# Substitutions in a minibinder designed against EthD

The target was the ethyl tert-butyl ether degradation protein EthD from a Rhodobiaceae bacterium.

Target sequence: MIKLSFCLTRKSHLSRSEFQDYWINKHAPLVKSVSKDLKILKYDQIHCQNFDYLDTLRRARVPEGDFPHDYDGIAELYWGSWNIFKNINNEKKSRDAARLLWEDESKFINFHKSPQMFSNIKEIF

Starting binder: MTLLQFLFLIMNSAEREQLIRNILKDGVEAGEQGDQESIASLKLDTKEVAQVMDEESYQVFKRIARELMREHGPKARKALEELLEVLEENR

Predicted complex (target, then binder):
Amino acid sequence: MIKLSFCLTRKSHLSRSEFQDYWINKHAPLVKSVSKDLKILKYDQIHCQNFDYLDTLRRARVPEGDFPHDYDGIAELYWGSWNIFKNINNEKKSRDAARLLWEDESKFINFHKSPQMFSNIKEIF
Amino acid sequence: MTLLQFLFLIMNSAEREQLIRNILKDGVEAGEQGDQESIASLKLDTKEVAQVMDEESYQVFKRIARELMREHGPKARKALEELLEVLEENR
Repeated sequence: MIKLSFCLTRKSHLSRSEFQDYWINKHAPLVKSVSKDLKILKYDQIHCQNFDYLDTLRRARVPEGDFPHDYDGIAELYWGSWNIFKNINNEKKSRDAARLLWEDESKFINFHKSPQMFSNIKEIF
Repeated sequence: MTLLQFLFLIMNSAEREQLIRNILKDGVEAGEQGDQESIASLKLDTKEVAQVMDEESYQVFKRIARELMREHGPKARKALEELLEVLEENR
């Protein structure tokens, strides 16, 4: 099983709440509607929040200066294997689905500040 | 870069040829059915791969398109000609 993490930065015209609202209410249903076409096994949205004491926690490791870039959310997507992911574009419906999601993402995500990464999961507990 | 472009770049030559063949066969079917929405999406697919393809893949695309044009009627040929036009415009 492989995971893609998409660390999301909102477009500058959106508040975090506007971004997160669109993400769960408009974008998430689109992902669900095409998930089988894209062979996605699991999709999680991690909605980042500014809870009390977060800056204090961060200062324990970054005692001075600016904090690193802060994300508005993290999308977590799972496929059964690299081979499955590598071959999803063989079908027109899968290519159309990927394009549909990309086009919707471009409405609310600042792609330039939103890194993606593939990972293997090491479960400790 | 789109997901299609990314995946095309990591494919080997045989995988690239199969993807190209699938796009063109879908173009034949869409042309025969008069399915303009599918033709439009296949034009986008063609544009995306054209922007990242190597010379070998470009020649493979033209070769397979010509083969399919000889095997099918005027509606399919028109659809394939439209895809070839997009290929040339974006190479």

All structures and binding effects described here came from computation, not measurement.

## 1. Asp26Leu and Leu42Glu

In the starting binder, Asp26 of helix 2 formed a salt bridge with target Arg95, and Leu42 of helix 3 lay against target Lys92. The doubly substituted candidate was predicted to bind worse. It could not be placed reliably on the target, and either the missing carboxylate or the missing hydrophobic side chain may have been responsible.

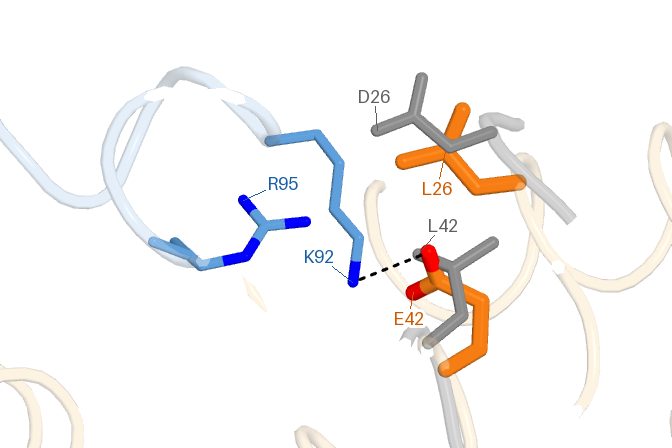
Leu42Glu and Asp26Leu beside target Lys92 and Arg95, with old side chains in gray, new ones in orange and target residues in blue. Throughout, dashed lines are the polar contacts of just the one model drawn; the description keeps to bonds found in a majority of the models.

## 2. Leu7Asn

Binder Leu7, in helix 1, rested on target Phe85 and Asn89. Its replacement by asparagine improved predicted binding, and this candidate became the incumbent. Asn7 hydrogen-bonded to the backbone of target Phe85 and Lys86, and both it and binder Met11 now packed against Lys86. The amide probably satisfied backbone groups to which leucine could offer no partner.

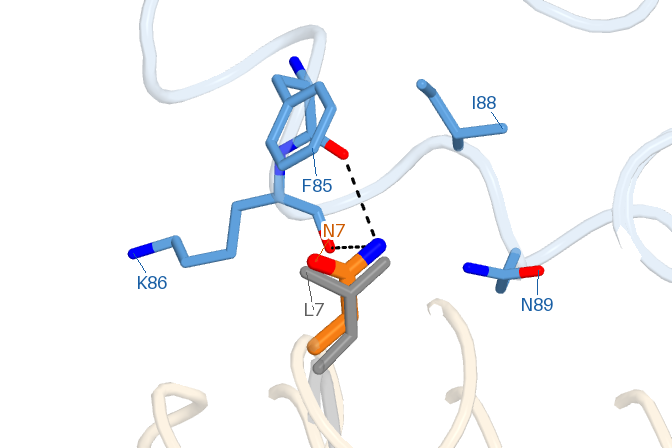
Leu7Asn with target Phe85, Lys86, Ile88 and Asn89.

## 3. Phe6Glu and Glu15Asp

Binder Phe6, in helix 1, met target Trp82, Phe85 and Phe118, while Glu15 in helix 2 paired with target Lys86. With both substitutions, computed binding came out far weaker than for the incumbent. No dependable complex emerged. A charge among aromatic rings was a plausible cause, although the shorter acid at position 15 might also have fallen short of the lysine.

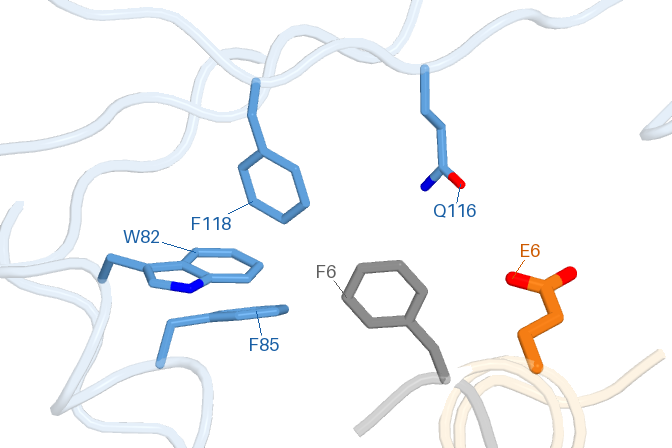
Phe6Glu with target Trp82, Phe85, Gln116 and Phe118.

## 4. Leu42Tyr and Asp45Glu

On binder helix 3, Leu42 contacted target Lys92, and Asp45 bridged target Arg95 and Arg99 close to the like charge of target Asp96. Modeling suggested that the candidate lost much of its affinity. Its position on the target was uncertain. Both side chains had grown, so crowding was possible, but their effects could not be separated.

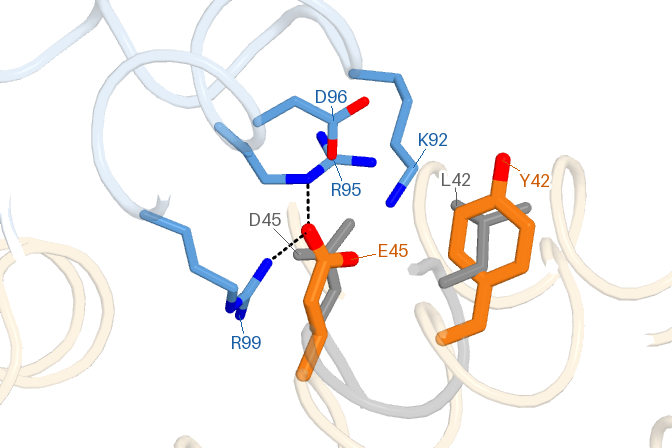
Asp45Glu and Leu42Tyr with target Lys92, Arg95, Asp96 and Arg99.

## 5. Ile10Pro and Asp26Thr

Binder Ile10, in helix 1, packed against target Trp82 and Lys86, and Asp26 engaged target Lys92 and Arg95. For this candidate, the predicted interface was much poorer, with no well-defined binding mode. Proline may have distorted the helix, while threonine could not supply the charge that had paired with Arg95.

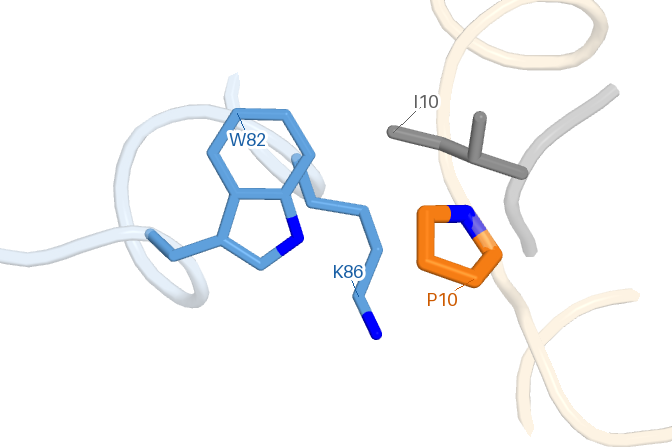
Ile10Pro, overlaid on the incumbent's pose, with target Trp82 and Lys86.

## 6. Leu42Tyr

Binder Leu42, which lay against target Lys92, was next changed to tyrosine alone. The result was a large decline in predicted binding. Tyr42 still contacted the lysine, but binder Ser38 and Ser41 lost their hydrogen bonds to it. The larger ring apparently disturbed the polar contacts around Lys92.

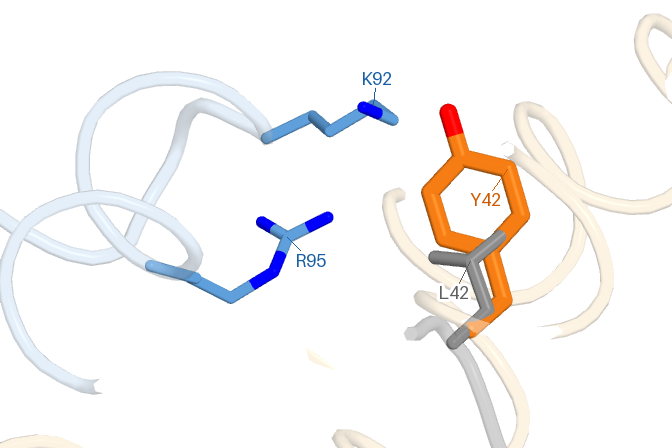
Leu42Tyr with target Lys92 and Arg95.

## 7. Thr2Val and Asp26Glu

Thr2, in the binder's N-terminal loop, had no persistent target contact, whereas Asp26 touched target Lys92 and paired with target Arg95. With these substitutions, computed binding came out stronger, and the candidate replaced the incumbent. Val2 packed against target Trp102. Glu26 kept the earlier contacts and added a hydrogen bond to the Lys92 backbone. Either the nonpolar valine or the acid's longer reach could have contributed.

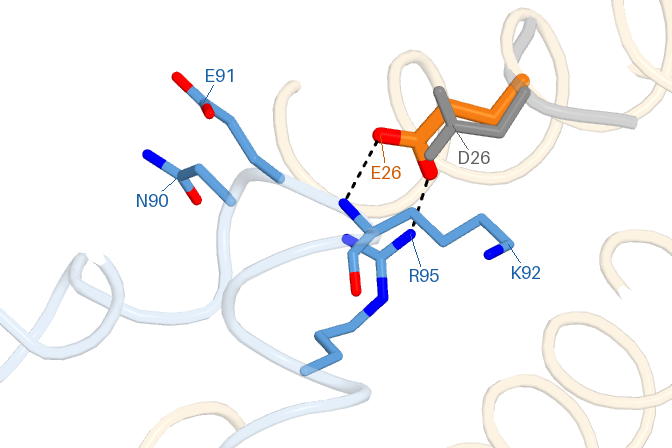
Asp26Glu with target Asn90, Glu91, Lys92 and Arg95.

## 8. Leu3Arg and Leu4Val

Binder Leu3, in the N-terminal loop, contacted target Phe85 and Ile88, and Leu4 in helix 1 contacted target Asn89 and Arg95. Modeling indicated a gain in affinity, making this the new incumbent. Val4 kept its predecessor's partners, while Arg3 took over from Val2 on target Trp102. Binder Met1 gained packing against target Leu38, Trp79 and Ala98, although Ser41 lost its hydrogen bond to target Lys92. The rearranged terminus seemed to fill the hydrophobic site better.

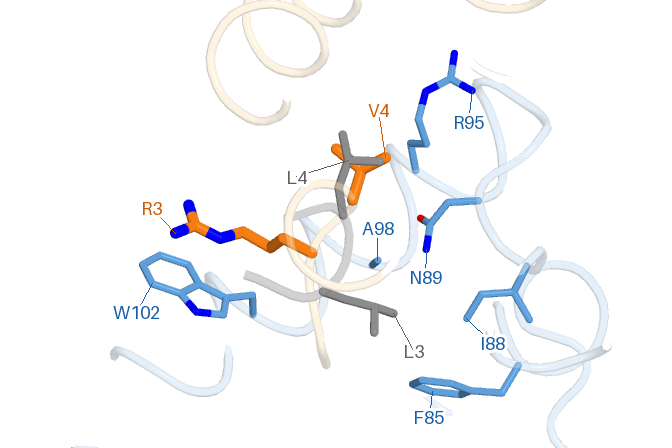
Leu3Arg and Leu4Val with target Phe85, Ile88, Asn89, Arg95, Ala98 and Trp102.

## 9. Met1Tyr and Leu19Ala

Binder Met1 sat among target Leu38, Trp79, Ala98 and Leu101, its backbone hydrogen-bonded to target Glu105. Leu19, in helix 2, only grazed target Asn89, Asn90 and Arg95. This candidate was predicted to bind far worse. Tyr1 retained all the methionine's partners and Ala19 still brushed Asn90, but packing was lost between binder Val4 and target Asn89 and between binder Glu15 and target Lys86. These modest changes did not readily explain so large a decline.

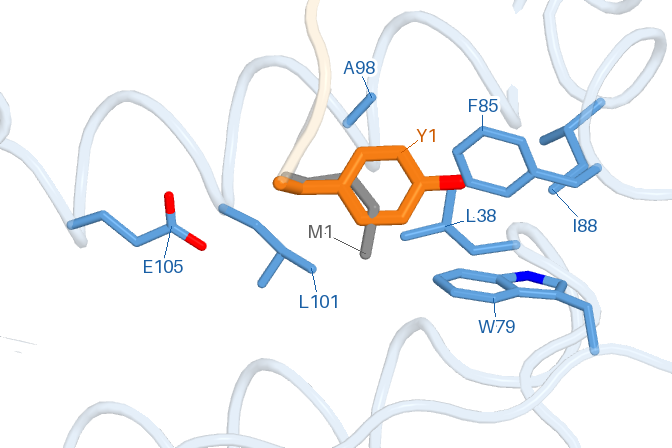
Met1Tyr with target Leu38, Trp79, Phe85, Ile88, Ala98, Leu101 and Glu105.

## 10. Glu26Met

Binder Glu26 packed against target Lys92, hydrogen-bonded to its backbone and paired with target Arg95. Substituting methionine brought a steep fall in predicted binding. Met26 made only marginal contact with Lys92, and binder Ser38 lost its hydrogen bond to that residue. Because methionine is similar in length, the carboxylate was probably what mattered, consistent with the earlier leucine and threonine candidates.

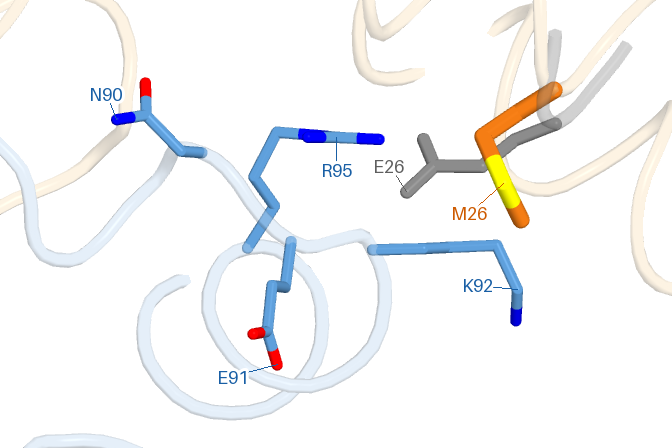
Glu26Met with target Asn90, Glu91, Lys92 and Arg95.

## 11. Leu42Tyr

Binder Leu42, still against target Lys92, was changed to tyrosine in the current incumbent. Computed binding came out weaker. Tyr42 kept that contact, but on helix 2, Glu15 stopped packing against target Lys86, and Asn22 and Glu26 lost their hydrogen bonds to the backbone of target Asn90 and Lys92, respectively. Again the ring appeared to unsettle other contacts, though different ones.

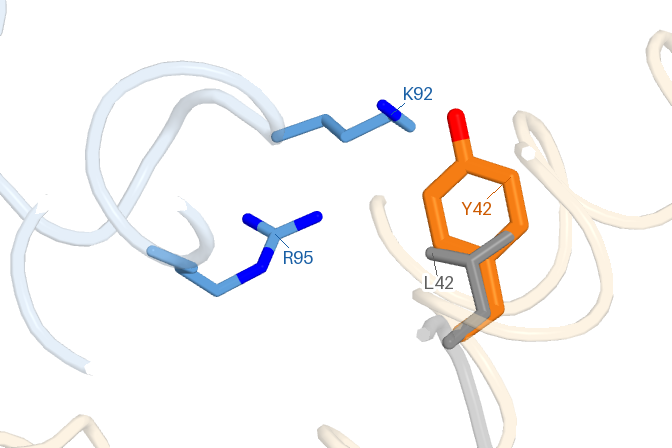
Leu42Tyr beside target Lys92 and Arg95.

## 12. Ile10Glu and Leu19Glu

Binder Ile10 rested on target Trp82 and Lys86, while Leu19 lay at the margin of the interface. Modeling suggested a large loss of affinity and gave no trustworthy complex. Glutamate may have been a poor partner for the tryptophan, or a charge at position 19 may have disturbed the binder's own packing.

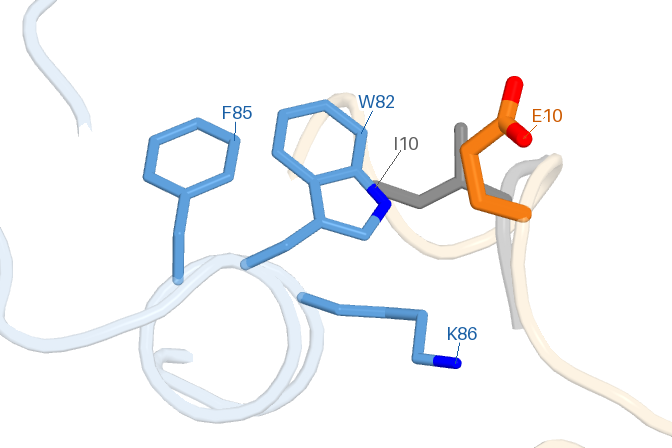
Ile10Glu, overlaid on the incumbent's pose, with target Trp82, Phe85 and Lys86.

## 13. Asn22Asp and Ser38Asn

Binder Asn22, in helix 2, hydrogen-bonded to the backbone of target Asn90, and Ser38 in helix 3 to target Lys92. The candidate's interface was predicted to be weaker. Asn38 preserved the serine's contacts, but Asp22 scarcely reached Asn90, perhaps because aspartate lacks the amide's hydrogen-bond donor. Binder Ser41 also switched from target Asp96 to Lys92, and Glu15 no longer packed against target Lys86.

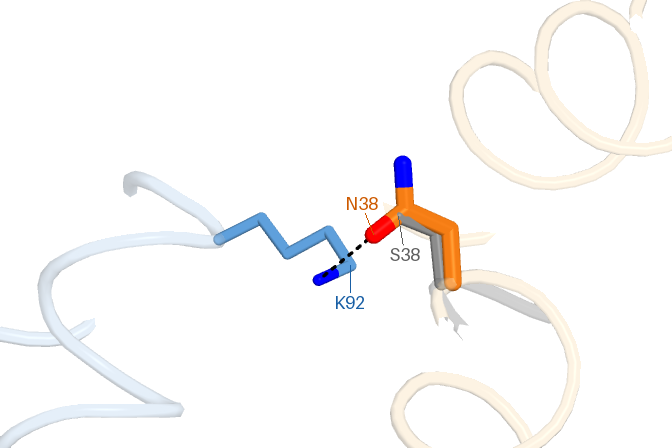
Ser38Asn with target Lys92.

## 14. Asn22Ile and Asp45Ser

Binder Asn22 bonded to the backbone of target Asn90, and Asp45 paired with target Arg95 and Arg99. Replacing both led to a severe decline in predicted binding, leaving the arrangement of the complex unresolved. Isoleucine could not reproduce the hydrogen bond, nor serine the salt bridges, so either loss might have been the cause.

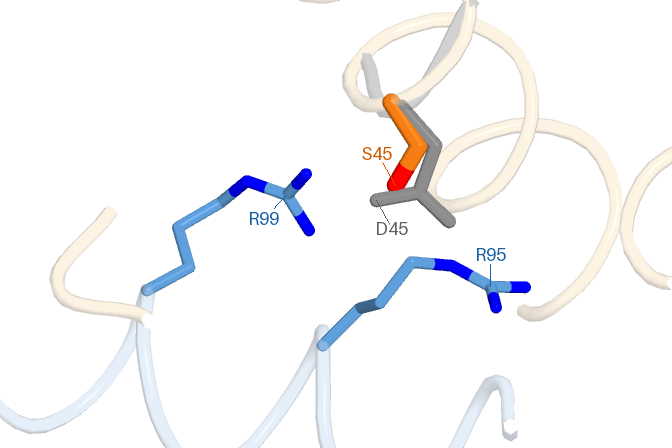
Asp45Ser, overlaid on the incumbent's pose, with target Arg95 and Arg99.

## 15. Glu15Tyr and Ser41Asp

Binder Glu15 formed a salt bridge with target Lys86, and Ser41 in helix 3 hydrogen-bonded to target Asp96. With these substitutions, computed binding fell below that of the incumbent. Tyr15 left Lys86 for a hydrogen bond to target Asn83, and binder Ile10 lost contact with target Trp82. Asp41 paired with target Lys92 but lay close to Asp96, where repulsion may have offset the new salt bridge.

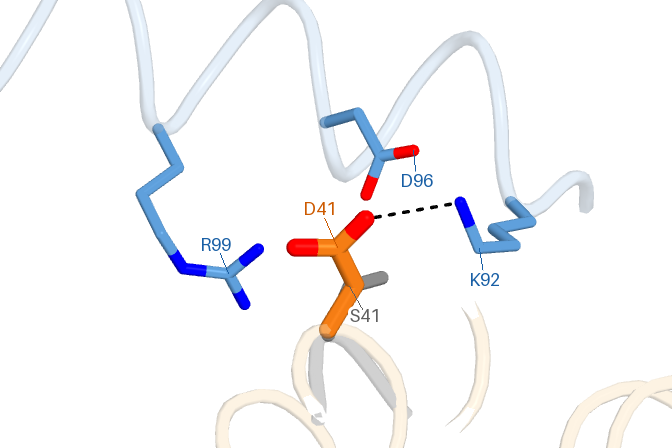
Ser41Asp with target Lys92, Asp96 and Arg99.

## 16. Asp45Phe

Binder Asp45, the partner of target Arg95 and Arg99, was replaced by phenylalanine alone. Modeling indicated that the binder lost much of its affinity, and no credible pose was found. Together with the glutamate and serine candidates, each of which carried a second substitution, this suggested that the site needed both negative charge and compactness.

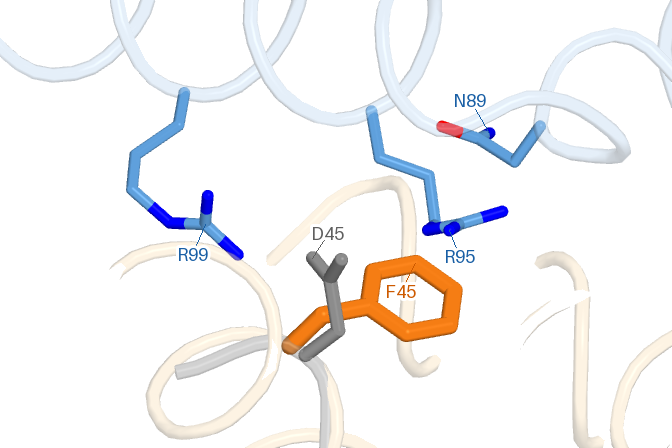
Asp45Phe, overlaid on the incumbent's pose, with target Asn89, Arg95 and Arg99.

## 17. Arg3Leu

Binder Arg3, which lay against target Trp102, was returned to leucine while Val4 was kept. This candidate was predicted to bind worse. Leu3 contacted target Phe85, Ile88 and Ala98, binder Val2 returned to Trp102, and Ser41 regained its bond to target Lys92. However, binder Met1 lost target Leu38, Trp79 and Ala98. This isolated a benefit of arginine, which probably left the hydrophobic site free for Met1.

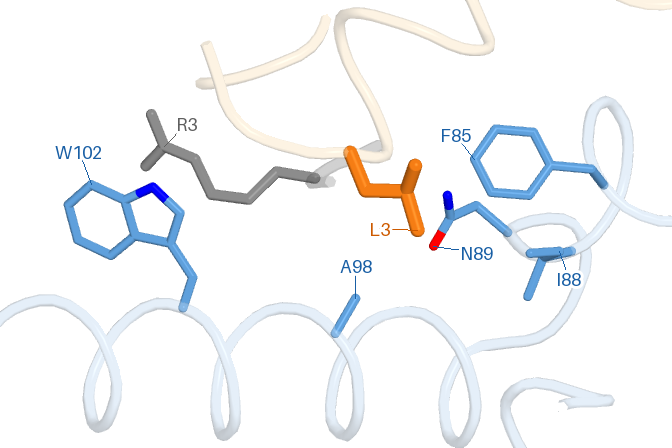
Arg3Leu with target Phe85, Ile88, Asn89, Ala98 and Trp102.

## 18. Glu48Pro

Binder Glu48, in helix 3, formed a salt bridge with target Arg99. Its change to proline reduced predicted binding. Pro48 made no lasting target contact, although binder Ser41 gained hydrogen bonds to Arg99. These apparently did not compensate for the lost charge pair or for any strain on the helix.

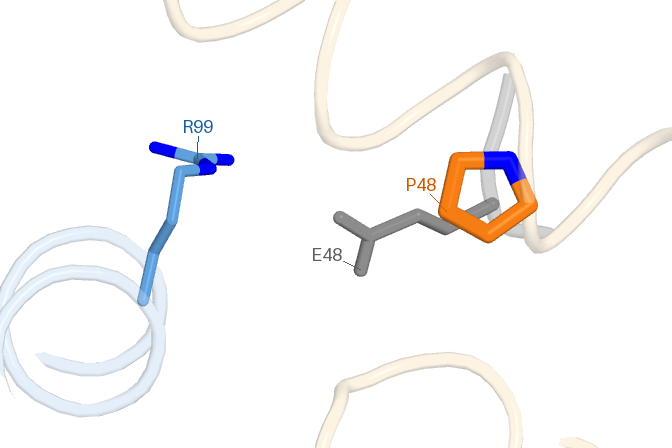
Glu48Pro with target Arg99.

## 19. Arg3Ile and Glu48Pro

Binder Arg3 contacted target Trp102, and Glu48 paired with target Arg99. With both replaced, computed binding came out far weaker. Pro48 again lacked a partner, while binder Ser41 bonded to Arg99. Ile3 moved onto target Phe85, and binder Met1 lost the same three contacts as with leucine. The decline exceeded that for Glu48Pro alone, suggesting that isoleucine added a cost of its own.

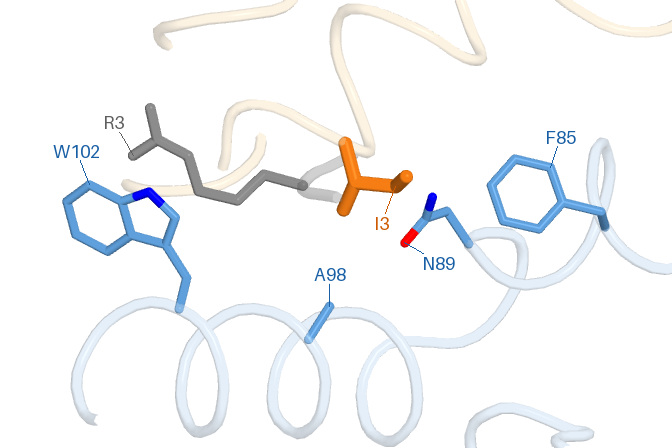
Arg3Ile with target Phe85, Asn89, Ala98 and Trp102.

## The final design and what the predictions favored

The best design was candidate 8, which carried Thr2Val, Leu3Arg, Leu4Val, Leu7Asn and Asp26Glu. It was predicted to bind far better than the starting binder, through a confidently modeled interface.

Final binder: MVRVQFNFLIMNSAEREQLIRNILKEGVEAGEQGDQESIASLKLDTKEVAQVMDEESYQVFKRIARELMREHGPKARKALEELLEVLEENR

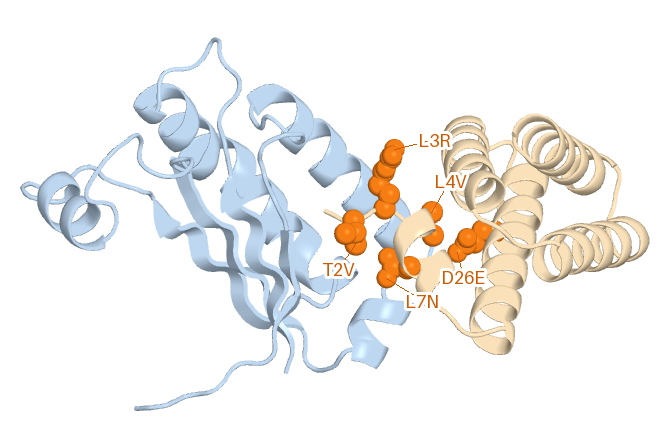
The final complex, with the target in pale blue, the binder in pale orange and side chains that differ from the start as orange spheres.

At the binder's N-terminus, the predictions favored Met1 among target Leu38, Trp79, Ala98 and Leu101, with Arg3 on target Trp102. Along helix 1, they favored a small amide at position 7 for the backbone of target Phe85 and Lys86. Hydrophobic Phe6 and Ile10 covered the aromatic patch around target Trp82 and Phe85, although neither was tested alone.

Helices 2 and 3 were best served by acids facing the target's basic residues: Glu26 for Arg95, the compact Asp45 for Arg95 and Arg99, and Glu48 for Arg99. Evidence from paired substitutions also supported Glu15 for target Lys86 and Asn22 for the target Asn90 backbone.

The predictions argued against removing these acids, placing tyrosine instead of leucine at position 42, or putting leucine or isoleucine at position 3. More tentatively, they disfavored proline within the helices and new acids beside the target's aromatic patch or its Asp96.